Side-chain changes in a nanobody designed against a PqqD family protein

The target was a PqqD family protein from a Gemmatimonadota bacterium, or possibly one domain of it. The site lay along an exposed strand and took in the neighbouring strands, loops and helices. All structures and binding changes described here came from computation, not from the lab. Residues are numbered sequentially along each chain, without an antibody numbering scheme.

Target sequence: MPGETTYTIPDEVLTAQLEGEAVLLDLQTKRYYRLNATAARIWKGVEDRLEPNQIVSALMEEFTVAQTTAQAETERTLRDLRARGLLT

Starting nanobody sequence: QVQLVESGGGLVQAGDSLRLSCAASGLTISDYIMGWFRQAPGREREFVASIFRSGATMYGTDSVKGRFAISRDNAKNTMYLQMNSLKPEDTAVYYCAAAKDIDDIGEFDYWGQGTQVTVSS

Folding the sequences together gives this model.
Amino acid sequence: MPGETTYTIPDEVLTAQLEGEAVLLDLQTKRYYRLNATAARIWKGVEDRLEPNQIVSALMEEFTVAQTTAQAETERTLRDLRARGLLT
Amino acid sequence: QVQLVESGGGLVQAGDSLRLSCAASGLTISDYIMGWFRQAPGREREFVASIFRSGATMYGTDSVKGRFAISRDNAKNTMYLQMNSLKPEDTAVYYCAAAKDIDDIGEFDYWGQGTQVTVSS
Repeated sequence: MPGETTYTIPDEVLTAQLEGEAVLLDLQTKRYYRLNATAARIWKGVEDRLEPNQIVSALMEEFTVAQTTAQAETERTLRDLRARGLLT
Repeated sequence: QVQLVESGGGLVQAGDSLRLSCAASGLTISDYIMGWFRQAPGREREFVASIFRSGATMYGTDSVKGRFAISRDNAKNTMYLQMNSLKPEDTAVYYCAAAKDIDDIGEFDYWGQGTQVTVSS
């Protein structure tokens, strides 16, 4: 499934990953974002080239949440990041 | 109309301390994630520190953590960055910024114009 399993971080987006949260710096648009713990973990999964189902598994273990909750949060967060131009 | 105004920058020597202030108007800082960023000439802007609505703090690199302390005074609607043991590498324009904490992803929409900090050896 091309596109569903492939999210890429543009070269101009820099990450400061700190204590389970993150700040993203989009050097092209000059926009800066704070990611909470859940979004930061999803972002880390993309950085590590995990497939979405692997990201869901990581959320379930780290945050002790049900699969359906982790899947919904992962899908929502990835789409929000893409809509902002932070993923392709 | 939102305004963030930095002050407290200047020229200091290595080892000195400096406190930056960010006075906010048009927003209540306790409702926002407040942050400090810096940019040295020829380099990309980098994250220095933030303070969340809860009062929890987050710092950039380990060298900034331990020397710098972010704080806020909600009654004065002002955020601070206490910078101790300053090094020439800390030379930069320092910006304060604000992000709404509504969603899992909050954009820093509001920015000050910056205050110059110069640390000479």

In the starting model, the nanobody's CDR3 ran alongside target residues Y32 to N36 and reached the helix bearing R76 to R84. CDR2 and part of the framework faced the target around L18 to V23. Each variant was made from, and compared with, the current lead, initially the starting design. Changes always refer to nanobody residues.

The first variant combined I29F in CDR1 with R53W in CDR2 and was predicted to weaken binding. Neither original residue had a steady contact with the target, and the variant could not be placed with confidence. The contacts offered no explanation, although a larger ring at either position may have disturbed its loop.

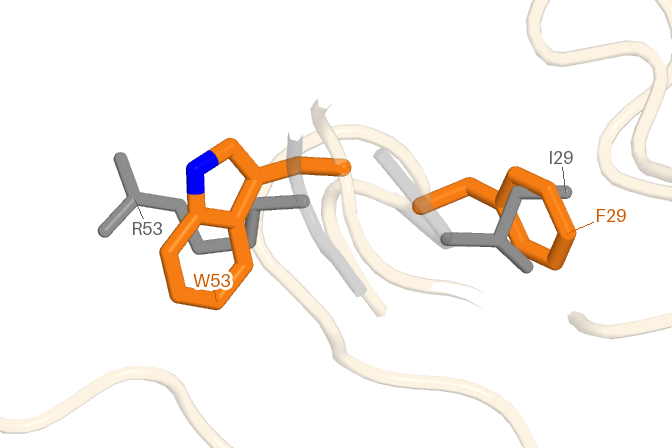
I29F and R53W laid onto the earlier pose, with no target residue near enough to draw; close-ups show old side chains in gray, new ones in orange and target residues in blue. Here and below, any dashes link polar atoms that lie close in one sampled model; the text counts only contacts that most of the models share.

F108I, in CDR3, was predicted to weaken binding. F108 had formed a backbone hydrogen bond with target Y32 and packed against Y32, Y33 and R34. With isoleucine, no reliable complex emerged. A shorter, branched side chain probably could not cover this stretch of strand as the flat ring had.

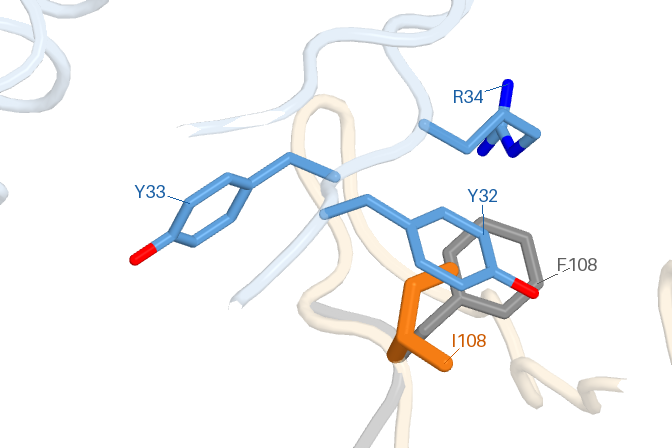
F108I beside target Y32, Y33 and R34.

For G106R, also in CDR3, the prediction was weaker binding. The glycine had paired its backbone with that of target R34, whereas the variant's binding mode was uncertain. Placing one arginine next to another plausibly introduced charge repulsion.

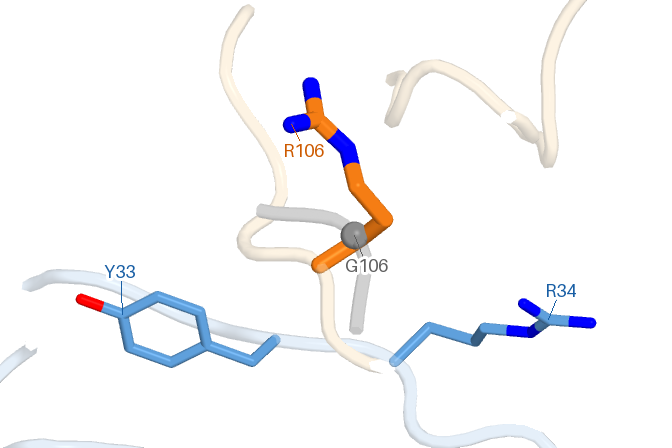
G106R laid onto the earlier pose, with target Y33 and R34.

G106V was predicted to weaken binding as well. The model gave no dependable pose in which to look for the backbone bond to target R34. Valine branches close to the main chain and may have crowded that pairing while offering nothing to the arginine's charge.

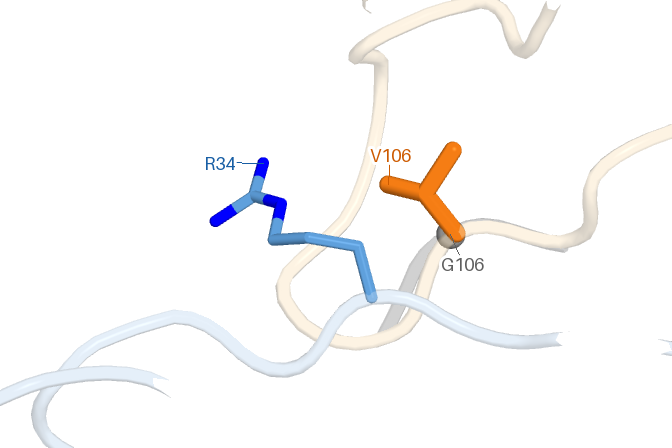
G106V next to target R34.

Replacing I33 in CDR1 with arginine (I33R) weakened predicted binding. The isoleucine had rested against target R34, and the variant's position on the target was unresolved. As with G106R, a positive charge near R34 was a likely cause.

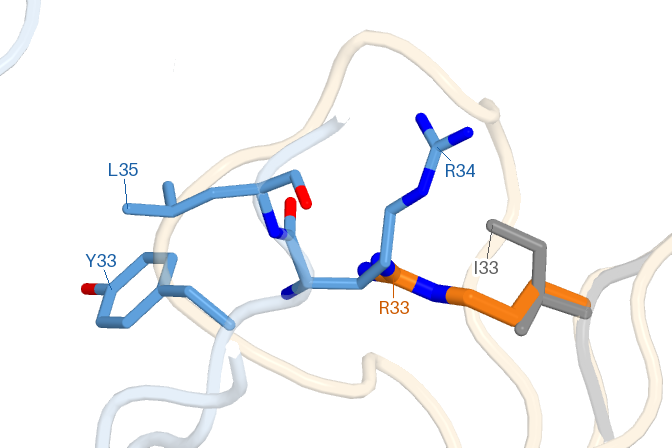
I33R laid onto the earlier pose, with target Y33, R34 and L35.

Y59K in CDR2 and F108W in CDR3 were together predicted to weaken binding. Y59 had only grazed target L18, while F108 had lain against Y32 to R34. No trustworthy pose was obtained. Tryptophan may have been too large for the space, but its effect could not be separated from that of the lysine.

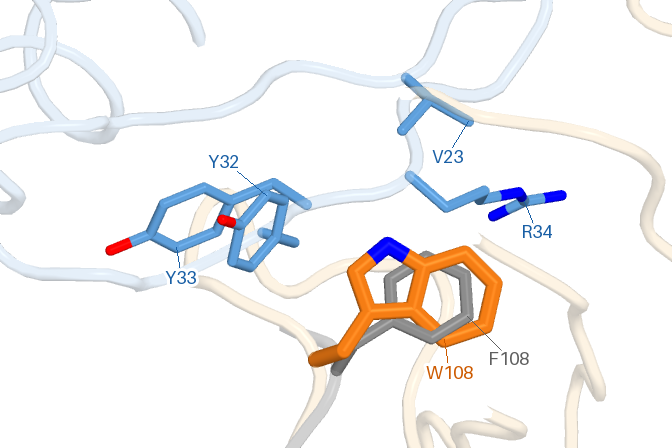
F108W laid onto the earlier pose, with target V23, Y32, Y33 and R34.

F52I, in CDR2, was predicted to strengthen binding and became the current lead. The phenylalanine had packed against target E21, which the isoleucine scarcely reached. No new contact accounted for the gain. One possibility is that a bulky nonpolar ring was an awkward neighbour for a carboxylate that prefers to stay hydrated.

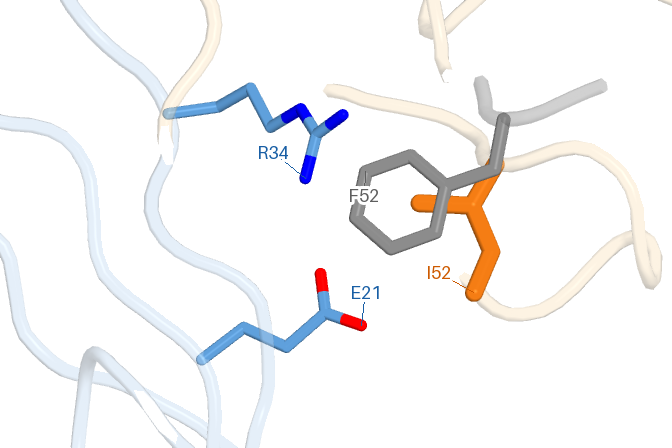
F52I with target E21 and R34.

G106D was predicted to strengthen binding greatly and was carried forward with F52I. The aspartate kept the backbone hydrogen bond to target R34 and added a salt bridge to the same residue. The position could therefore hold a side chain, and the contrast with arginine and valine suggested that what mattered was a charge complementary to R34.

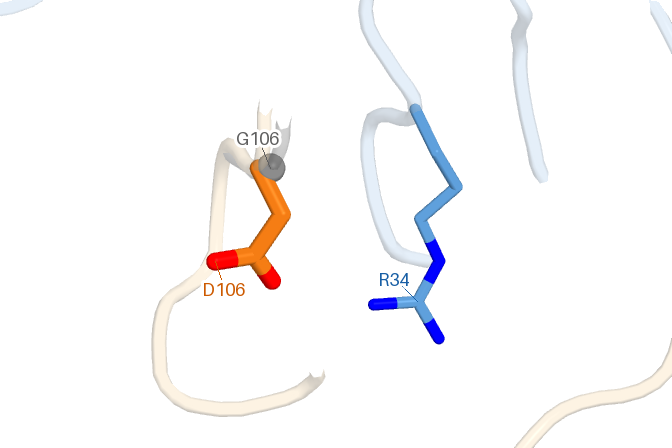
G106D with target R34.

With D103Y in CDR3, predicted binding was much weaker. In the current lead, D103 made only marginal contact with target R34 and N36, and the tyrosine likewise just brushed R34. So small a difference did not explain the result. The aspartate may have helped to shape the loop or contributed negative charge near R34.

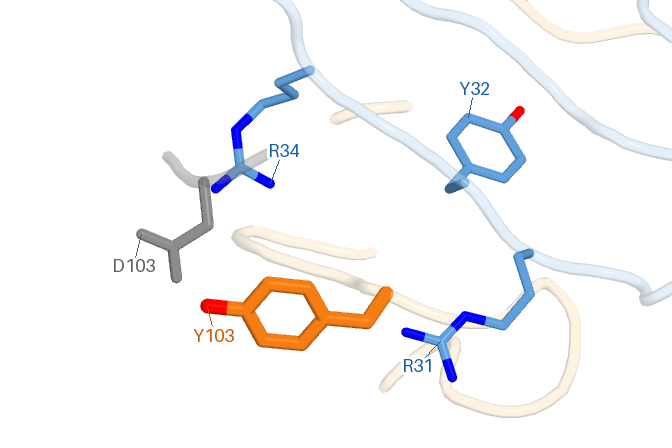
D103Y with target R31, Y32 and R34, the old nanobody laid onto the new pose.

Y59L was predicted to weaken binding severely. Although Y59 lay at the edge of the interface, hardly touching target L18, the leucine variant had no well-defined pose. Direct contacts did not account for this. The tyrosine perhaps supported the nanobody's own structure around CDR2, which would also fit the earlier variant containing Y59K.

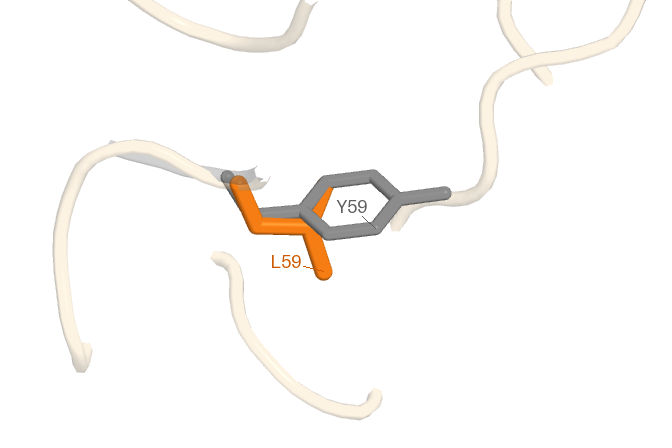
Y59L laid onto the earlier pose, with no target residue near enough to draw.

A pair of CDR3 changes, D101N and D104S, was predicted to weaken binding. At position 101, a salt bridge with target R34 became a hydrogen bond. S104 kept the backbone bond to target N36 but lost the aspartate's other hydrogen bond and packing there, along with its salt bridge to R76. Nanobody F47 also lost contact with target L18. Giving up the charge pairs probably outweighed any relief from removing D104's charge near target E73, though neither change was tested alone.

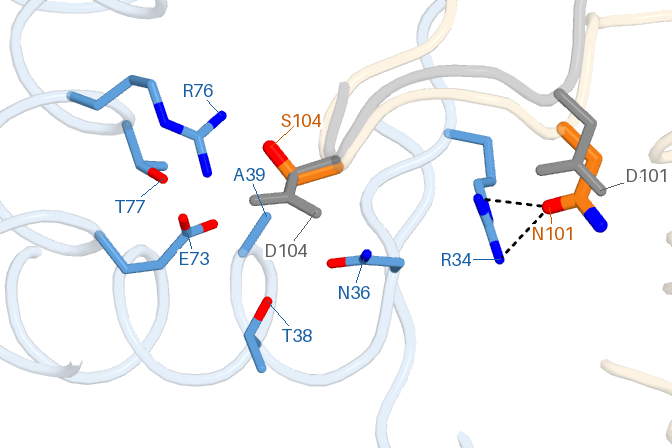
D101N and D104S with target residues including R34, N36, E73 and R76.

M58E in CDR2, combined with I102V in CDR3, was predicted to strengthen binding, and both changes entered the current lead. The methionine had packed against target L18 and E21. Glutamate retained the L18 contact and gained a hydrogen bond to the backbone of E19, despite bringing a like charge close to E21. Position 102 had no steady target contact before or after. The new hydrogen bond was a plausible source of the gain, but an indirect effect of V102 could not be excluded.

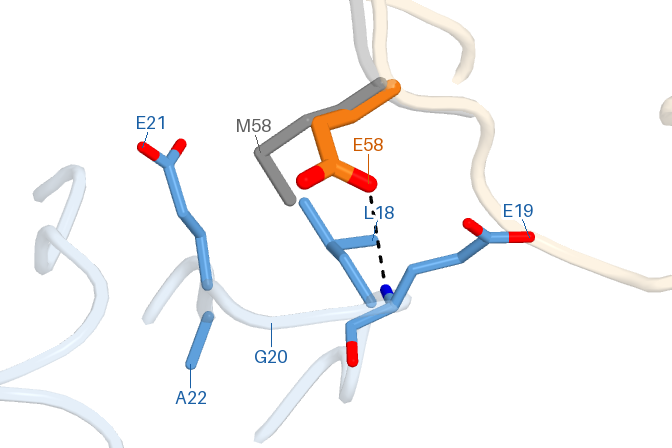
M58E beside the target segment from L18 to A22.

I105H, in CDR3, was predicted to weaken binding markedly. I105 had sat among target Y33, L35, D80, L81 and R84, where the strand meets a helix. The histidine variant could not be confidently positioned. A flat, polar ring presumably suited this largely nonpolar pocket poorly.

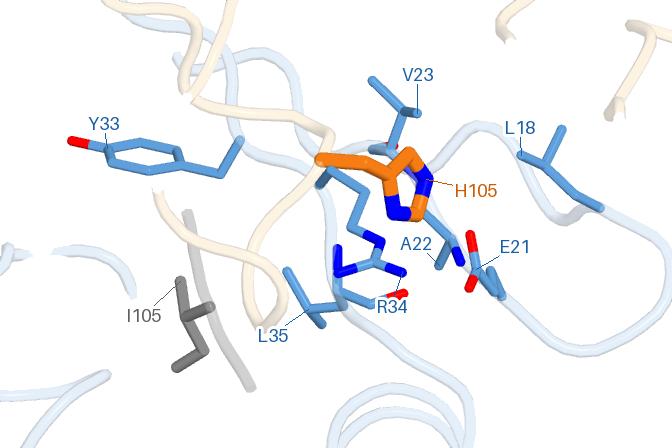
I105H laid onto the earlier pose, with target residues including Y33, R34 and L35.

At the same position, I105N was also predicted to weaken binding greatly, and it too left the pose undetermined. Asparagine is near isoleucine in size, which pointed to polarity as the difficulty. An amide placed against target L35 and L81 would give up water with few hydrogen-bond partners in return.

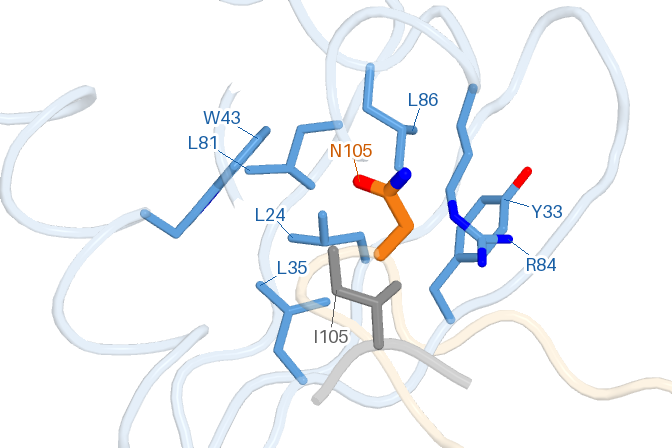
I105N laid onto the earlier pose, with target residues including Y33, L35, L81 and R84.

Making I105W and F108Y together led to a large predicted weakening of binding. The original residues had occupied the pocket and covered target Y32 to R34, respectively, and the variant yielded no credible complex. Tryptophan may have overfilled the pocket, or the added hydroxyl may have been poorly accommodated; the two effects were not separable.

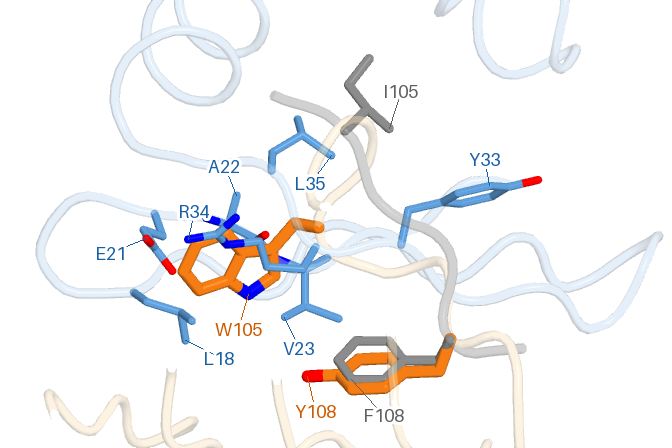
I105W and F108Y laid onto the earlier pose, with target residues including V23, Y33, R34 and L35.

D104W was predicted to weaken binding substantially. The tryptophan preserved the backbone bond to target N36 and packed against A39, R76, T77 and D80. However, the salt bridge to R76 and the additional hydrogen bond to N36 were gone. Broader packing apparently could not replace specific polar interactions on this charged surface.

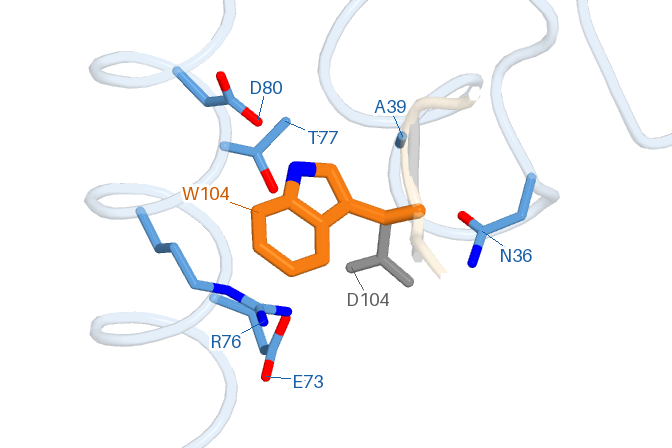
D104W with target N36, A39, E73, R76, T77 and D80.

The combination of D101L and I105V was predicted to make binding far weaker. Leucine made only glancing contact with target R34, where aspartate had formed a salt bridge. Valine stayed in the pocket against Y33, L35, L81 and R84 and gained a hydrogen bond from its backbone to R84, but no longer reached D80. The lost charge pair, a less completely filled pocket, or both could have been responsible.

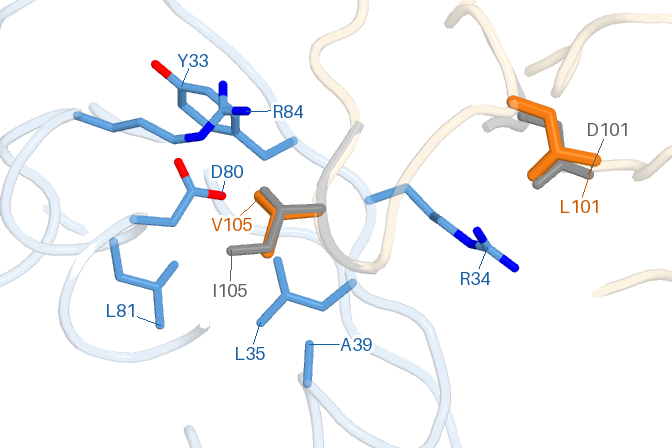
D101L and I105V with target residues including Y33, R34, L35, D80, L81 and R84.

E58I was predicted to weaken binding. The isoleucine packed against target Q17 instead of L18 and lost the hydrogen bond to the E19 backbone, while nanobody F47 again lost its contact with L18. Since removing the like charge near target E21 brought no net benefit, the glutamate's contacts with this loop appeared to be worth that cost.

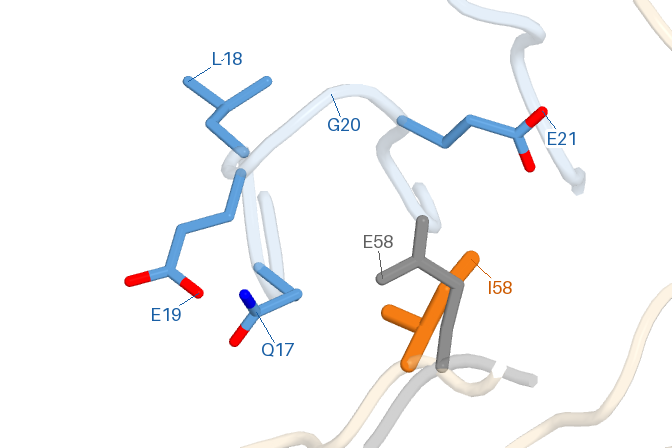
E58I beside the target segment from Q17 to E21.

The best design overall carried F52I, M58E, I102V and G106D. It had a confidently modelled interface and was predicted to bind much more strongly than the starting nanobody.

Final nanobody sequence: QVQLVESGGGLVQAGDSLRLSCAASGLTISDYIMGWFRQAPGREREFVASIIRSGATEYGTDSVKGRFAISRDNAKNTMYLQMNSLKPEDTAVYYCAAAKDVDDIDEFDYWGQGTQVTVSS

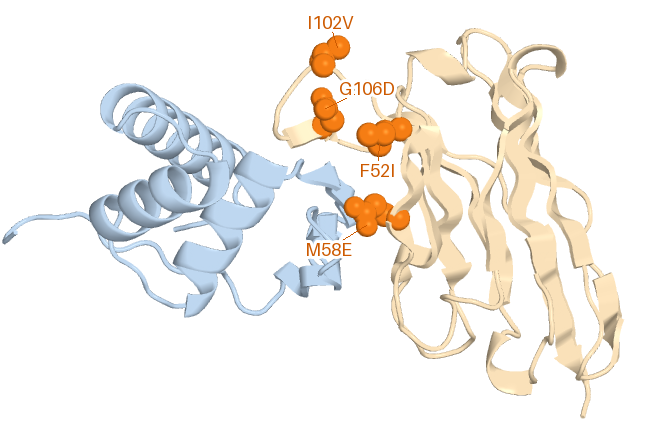
The whole final complex, with the target in pale blue, the nanobody in pale orange and side chains that differ from the start as orange spheres.

Taken together, the predictions favored a CDR3 that paired its backbone with target Y32, R34 and N36 and met the surrounding arginines with acidic side chains. The clearest case was D106 against target R34, which D101 also engaged, while D104 paired with R76 and E107 with R31. They also favored isoleucine at position 105, in the pocket lined by target Y33, L35 and L81, and phenylalanine at position 108, over Y32 to R34. Outside CDR3, isoleucine was preferred to phenylalanine at position 52, and glutamate to isoleucine at position 58, where it could bond to the backbone of target E19. Framework residues F37, F47 and W111, which were not varied, completed the nonpolar contact with target L18, V23 and Y32.

The predictions disfavored positive charge near target R34, polar residues at position 105, and variants that removed the charge of D101 or D104, even when packing was gained. They also favored leaving Y59 and D103 in place, although both made little direct contact with the target.